Side-chain changes in a minibinder against a DUF1579 domain-containing protein

The site on this DUF1579 domain-containing protein from Usitatibacter rugosus poses a problem of mixed chemistry. Its strands are rich in small polar side chains, with leucines, valines and charged groups among them and in the adjoining loops. A binder must cover the nonpolar patches without leaving buried polar groups unpaired. All structures and binding changes described here are computational predictions, not observations.

Target sequence: MERTASMARGSRLSLATRWAACAVLTWVAGCERPAAPVPNAAATGEWRTFEGSWSATGTRQFVDLGPDRRVSTFRLTGSLLLSGEKRLGVGFRAQVMGLSDPRTGMVGRCVWTDERGDQIYSELKGDAVGSGTRIEGTIVGGSGRYTGVTGDYTFRWQSVVDSENDEVSGRVVDLKGRVRTGLVAQAGKVNP

Starting binder sequence: SEKLRRAIRFIVEVIRDNLRLLERLRRERDDDDDDDFSERVERNFIRDFIRWVRKMIRQALRNA

Folding the sequences together gives this model.
Amino acid sequence: MERTASMARGSRLSLATRWAACAVLTWVAGCERPAAPVPNAAATGEWRTFEGSWSATGTRQFVDLGPDRRVSTFRLTGSLLLSGEKRLGVGFRAQVMGLSDPRTGMVGRCVWTDERGDQIYSELKGDAVGSGTRIEGTIVGGSGRYTGVTGDYTFRWQSVVDSENDEVSGRVVDLKGRVRTGLVAQAGKVNP
Amino acid sequence: SEKLRRAIRFIVEVIRDNLRLLERLRRERDDDDDDDFSERVERNFIRDFIRWVRKMIRQALRNA
């Protein structure tokens, strides 16, 4: 294994990395759910657990609401690997966008795209961003082979590099979750 | 500096964690037709992770 340690030069190091799987506004139910959610038939499937690793980079922007309330928006992307029961895909590109507000917490939206282009969609929420912030994800659906999946997961965001510019990098730790897969497969006797 | 040492330690810990994860995934794939974990998936992940490490190092040095 080889690290290109030589890249450790020239740059400046800042403290307090702010990676922010940063925060979101709680207009998450912004649509006011115009009606009762469609019953999720995938919820009848067998729960499968997973763990994973995600290292991400991206950008963020700030808005100050006074001297002690800095709100940020962010977009992050990176490769995600999942392990555990093999019903869920293993390798994904994960993309997250969201908003962090020290008063109201963090909310976000996330998509995982596998090698064939099939996707899993999640909604994130948590406390306002900081290293170690615990974040909860709710899997609300997917496309292709993941149509109808539901589930939930948790993780903590971790970062050590503080940056005054709009860059953000970090990783998740203790990513653990569960998922139920598509309802059609559970019917057992699928009519072609 | 102290900031740089902390950043490097963080990066090393992430590398170690990901290496253990990759080893675990190699073992897990013998149960099923696990085409989800292929050499291509592994190579793509490693490539992206190396890119992530370089970016973390650049940020750490930039703020030193």

The binder has 64 residues in two helices joined by an acidic loop. On helix 1, its Phe10 lies against the target's Val160, Asp17 pairs with the target's Arg171, and Leu21 covers the target's Ser53 and Leu81. On helix 2, its Phe45 meets the target's Ser79 and Leu81, while Trp52 lies over target residues 55 to 57 and Gly170. Each variant is made from the current lead, initially this design, and compared with it.

Phe37→Tyr, in the binder's loop, is predicted to leave binding about the same. The phenylalanine rests on the target's Val90, whereas the tyrosine only grazes the target's Glu115. The binder resettles and its Glu28 gains a hydrogen bond to the target's Ser83, which may offset the loss. The mutation is not kept.

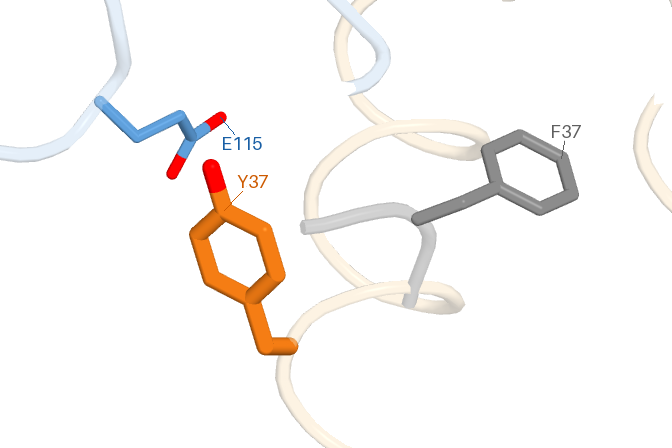
Phe37→Tyr near the target's Glu115, with the old binder overlaid on the new pose, the old side chain gray, the new one orange and target residues blue. Only one of the repeated predictions is pictured each time, with dashes for its possible hydrogen bonds; some don't hold up in repeat predictions, and the text doesn't count them.

Asp17→Glu/Arg29→Lys, both in helix 1, scores far below the current lead. The aspartate's salt bridge to the target's Arg171 dwindles to a marginal contact, and the repositioned binder loses the hydrogen bond from its Gln59 to the target's Glu167. Neither residue at position 29 steadily touches the target. Glutamate's extra methylene may misplace the charge, although the mutations are not tested separately.

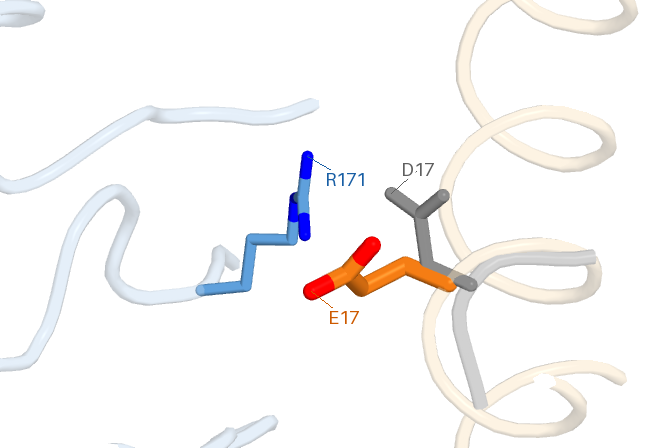
Asp17→Glu beside the target's Arg171, with the old binder overlaid on the new pose.

Leu21→Tyr/Asn44→His, one mutation in each helix, is predicted to impair binding severely. In the lead, the leucine covers the target's Ser53 and Leu81, and the asparagine hydrogen-bonds to the target's Glu115. The variant cannot be placed reliably on the target. Either bulkier side chain could crowd the interface, but their effects cannot be separated.

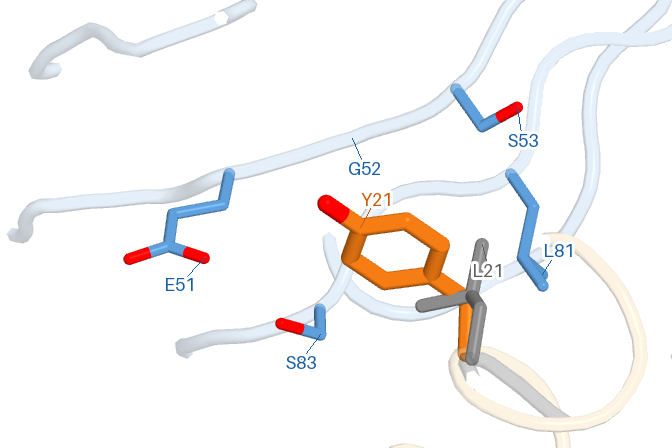
Leu21→Tyr with the target's Glu51, Gly52, Ser53, Leu81 and Ser83.

Phe45→Leu, in helix 2, ranks far lower than the lead. The ring lies against the target's Ser79 and Leu81, and with leucine in its place no dependable binding arrangement emerges. Since both residues are hydrophobic, the ring's size and flat shape probably matter.

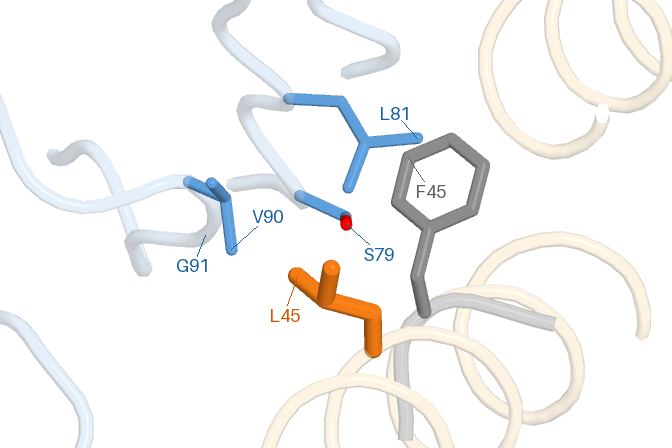
Phe45→Leu with the target's Ser79, Leu81, Val90 and Gly91.

Leu61→Glu, near the end of helix 2, is predicted to weaken binding. Neither side chain keeps a lasting contact with the target, so the interface does not explain the result. An effect on the binder's own fold is possible. The starting design remains the lead.

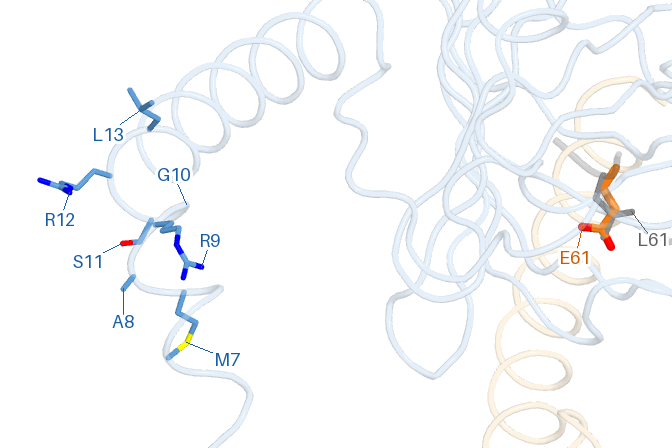
Leu61→Glu with the target segment from Met7 to Leu13.

Phe10→Leu, in helix 1, is predicted to improve binding. Leucine keeps the contacts with the target's Gln158 and Val160 but gives up the one with Arg171. As the binder adjusts, its Arg6 hydrogen-bonds to the backbone of the target's Ser159 and its Trp52 reaches Val160, while its Val41 leaves the target's Glu115. The smaller nonpolar side chain may let both helices settle around Val160. This variant becomes the current lead.

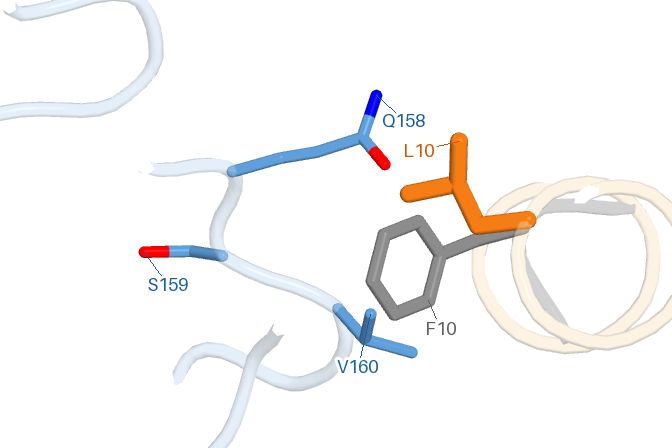
Phe10→Leu beside the target's Gln158, Ser159 and Val160, with the old binder overlaid on the new pose.

Arg24→Leu/Gln59→Leu, in helices 1 and 2 respectively, scores level with the lead. Position 24 loses its salt bridge to the target's Glu51, and position 59 loses its hydrogen bond to the target's Ser169 while staying against Val161. The binder moves and its Arg20 takes over the pairing with Glu51, perhaps compensating. Neither mutation is retained.

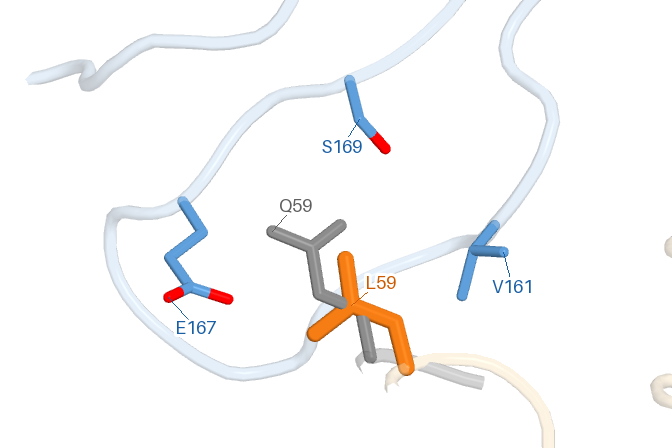
Gln59→Leu with the target's Val161, Glu167 and Ser169.

Leu10→Pro, in helix 1, is predicted to be harmful. Proline only brushes the target's Gln158 and Val160, which leucine covers, and the displaced binder loses the hydrogen bond from its Arg6 to the target's Ser159. Proline is short and lacks the amide hydrogen needed for helical bonding, so both packing and helix shape may suffer. Leu10 stays.

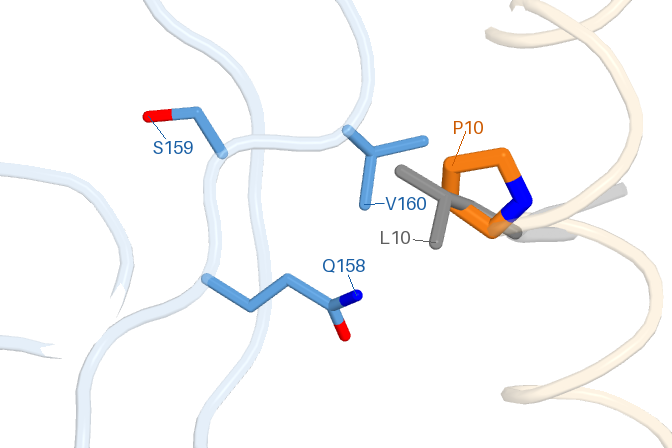
Leu10→Pro with the target's Gln158, Ser159 and Val160.

Phe45→Val, in helix 2, ranks lower than the lead. Here the ring spans the target's Ser79, Leu80 and Leu81, whereas valine reaches only Leu81. The binder gains contacts elsewhere as it moves, including a salt bridge from its Asp36 to the target's Arg145, but these apparently do not make up for the ring. As with leucine, an aliphatic side chain seems to cover this patch poorly.

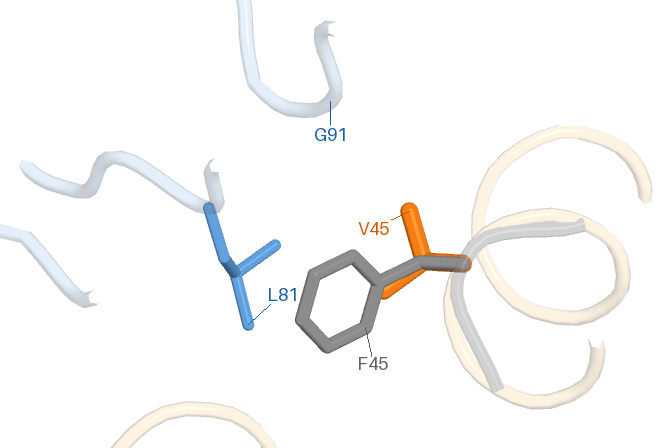
Phe45→Val near the target's Leu81 and Gly91, with the old binder overlaid on the new pose.

Ile11→Leu, in helix 1, is predicted to be harmless but brings no gain. Both isomers touch the target's Val160 despite a change in the binder's placement, suggesting that the branching pattern matters little here. Ile11 is kept.

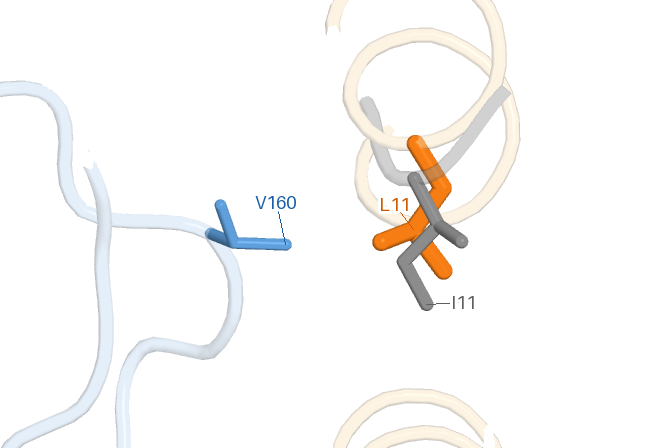
Ile11→Leu beside the target's Val160.

Arg6→Gln, early in helix 1, ranks alongside the lead. Glutamine gives up the hydrogen bond to the backbone of the target's Ser159 and finds no regular partner. The binder's Arg24 meanwhile gains a hydrogen bond to the target's Ser83, so the lost bond seems dispensable or replaceable. The lead is unchanged.

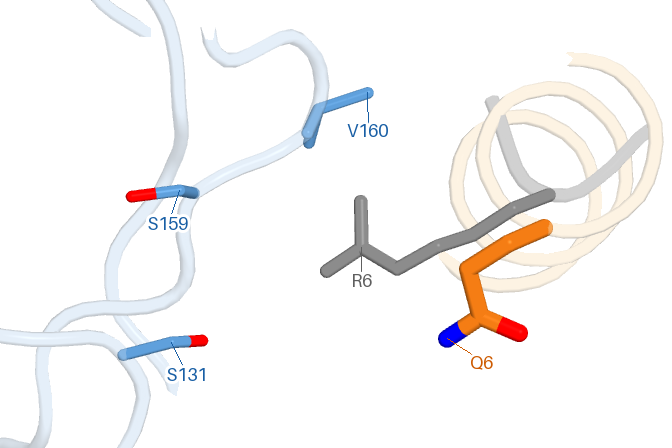
Arg6→Gln with the target's Ser131, Ser159 and Val160.

Phe45→Tyr, in helix 2, is predicted to strengthen binding. Tyrosine stays against the target's Ser79 and Leu81, though no longer Leu80, and the binder's Phe37 replaces its Val41 against the target's Val90. The mutation preserves the ring that leucine and valine lack and adds a hydroxyl that may suit the serine-rich surroundings. No steady hydrogen bond from that hydroxyl appears, so the contacts only partly explain the gain. Tyr45 joins Leu10 in the current lead.

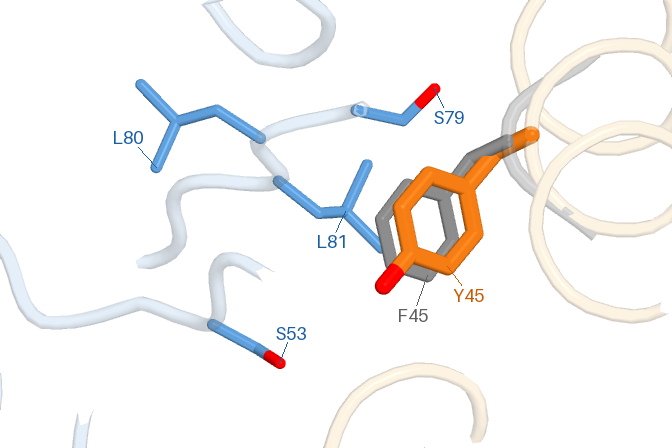
Phe45→Tyr with the target's Ser53, Ser79, Leu80 and Leu81.

Asp30→Glu, at the end of helix 1, makes no appreciable difference to predicted binding. Neither acid engages the target, and the charge is conserved. A distant new contact between the binder's Asn63 and the target's Val161 brings no evident benefit, and Asp30 stays.

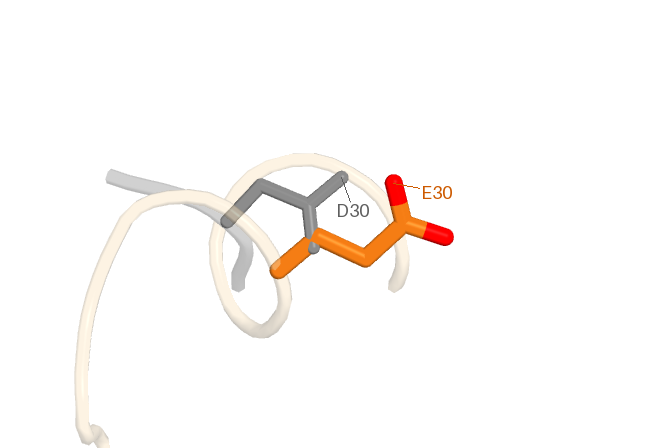
Asp30→Glu, with no target residue close enough to be drawn.

Ala7→Glu/Met56→Gln, in helices 1 and 2 respectively, scores above the lead. Where alanine scarcely reaches the target, glutamate lies along the target's Val161 and hydrogen-bonds to the backbone of Asp162. This brings like charges together, but the binder's Lys3 forms a salt bridge with Asp162 that may ease the repulsion. At position 56, methionine's packing against the target's Val160 and Ser169 gives way to a hydrogen bond from glutamine to Ser169. The binder's Arg62 loses its salt bridge to the target's Glu167. Either mutation or both may account for the gain, and both pass into the current lead.

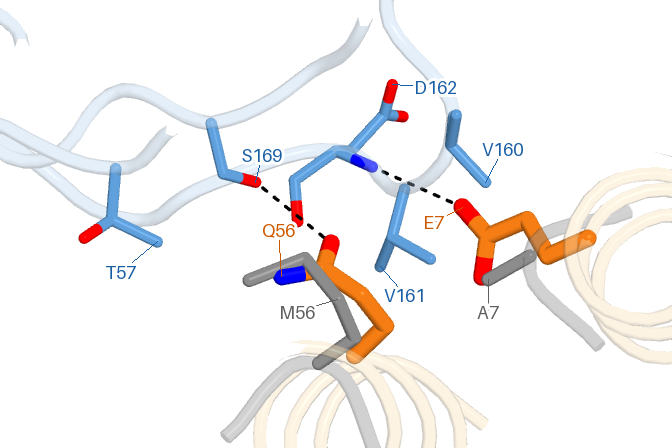
Ala7→Glu/Met56→Gln with the target's Thr57, Val160, Val161, Asp162 and Ser169.

Arg24→Lys, in helix 1, leaves predicted binding essentially unchanged. Lysine preserves the salt bridge to the target's Glu51 but not the hydrogen bond to Ser83, and the binder's Arg20 also pairs with Glu51. Either basic residue appears adequate, and arginine is retained.

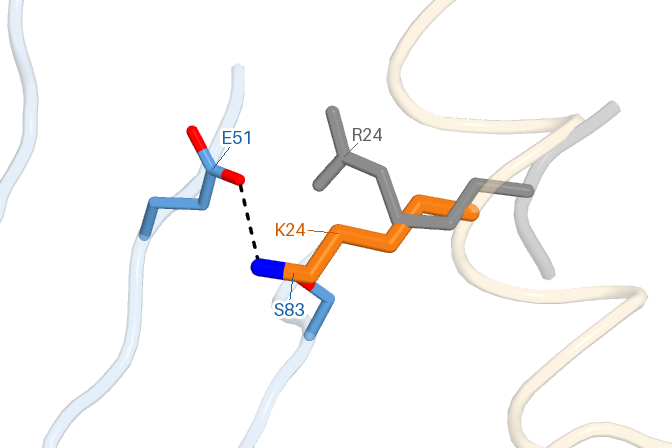
Arg24→Lys with the target's Glu51 and Ser83.

Ser38→Tyr, in the binder's loop, scores about the same as the lead. The serine makes only a glancing contact with the target's Glu115, while tyrosine rests on the target's Val90, which the binder's Phe37 vacates. Salt bridges from the binder's Glu13 and Asp36 to the target's Arg171 and Arg145, respectively, disappear. Gains and losses seem to cancel, and the mutation is dropped.

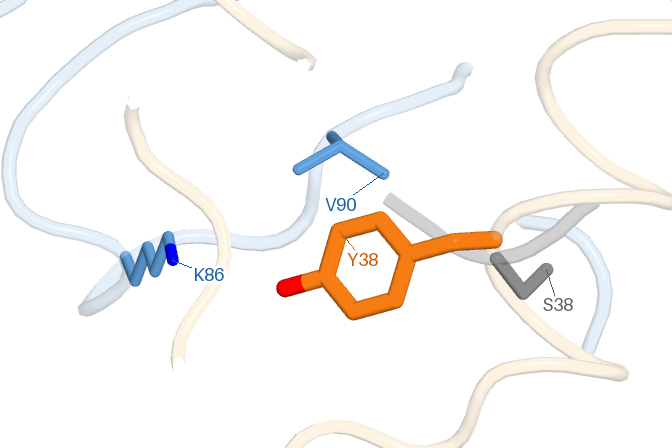
Ser38→Tyr near the target's Lys86 and Val90, with the old binder overlaid on the new pose.

Combining the helix 1 and loop mutations as Arg24→Lys/Ser38→Tyr ranks neither higher nor lower than the lead. Lysine again pairs with the target's Glu51 without bonding to Ser83. Tyrosine covers the target's Val90 and now hydrogen-bonds to Arg87, but the same salt bridges to Arg171 and Arg145 are lost. The pair is not adopted.

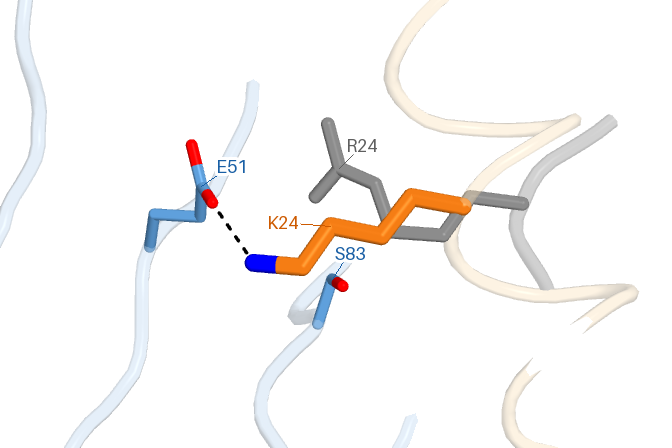
Arg24→Lys in the double variant, with the target's Glu51 and Ser83.

Phe37→Tyr, the loop mutation now made in the current lead, is predicted to be neutral. The ring leaves the target's Val90 to contact and hydrogen-bond with Glu115. The binder's Val41 takes over at Val90 and its Tyr45 hydrogen-bonds to the target's Ser53, while its Asp36 parts from the target's Arg145. The loop again appears to trade contacts without net benefit, and Phe37 stays.

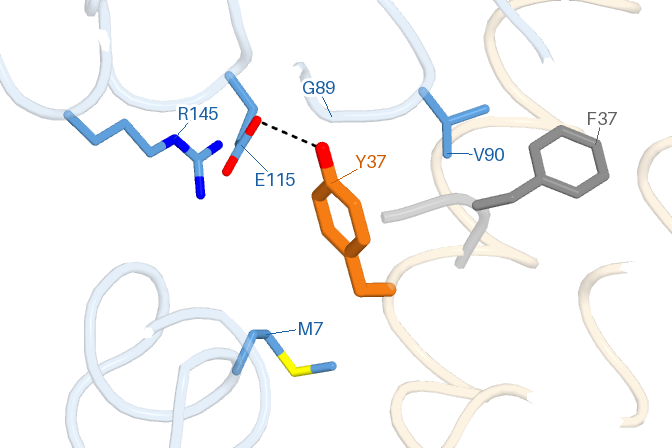
Phe37→Tyr with the target's Gly89, Val90, Glu115 and Arg145, the old binder overlaid on the new pose.

The best design overall carries Ala7→Glu/Phe10→Leu/Phe45→Tyr/Met56→Gln. It scores far above the starting binder, and its interface is predicted with confidence.

Final binder sequence: SEKLRREIRLIVEVIRDNLRLLERLRRERDDDDDDDFSERVERNYIRDFIRWVRKQIRQALRNA

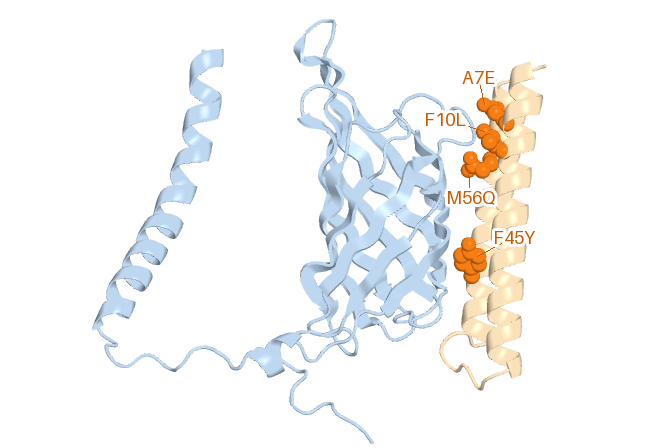
The final complex, with the target pale blue, the binder pale orange and the side chains that differ from the start as orange spheres.

For this target, the predictions favor an aromatic ring at binder position 45 over the target's Ser79 and Leu81, with tyrosine ahead of phenylalanine. At position 10, beside the target's Val160, they favor leucine over phenylalanine or proline. The binder's Glu7 and Gln56 are favored as a pair, offering hydrogen bonds to the target's Asp162 backbone and Ser169, with the binder's Lys3 countering Asp162's charge. The modelled interface also rests on the binder's Trp52 over the target's Ser55, Ala56 and Gly170, a residue never varied here, on its Leu21 against the target's Ser53 and Leu81, and on its Asp17 paired with the target's Arg171.

The predictions argue against leucine or valine at binder position 45, proline at 10 and glutamate at 61. They also disfavor Asp17→Glu/Arg29→Lys and Leu21→Tyr/Asn44→His, though only as pairs. Binder positions 6, 11, 24, 30, 37, 38 and 59 tolerate the substitutions tried without predicted gain, so an added contact there is no guarantee of a better design.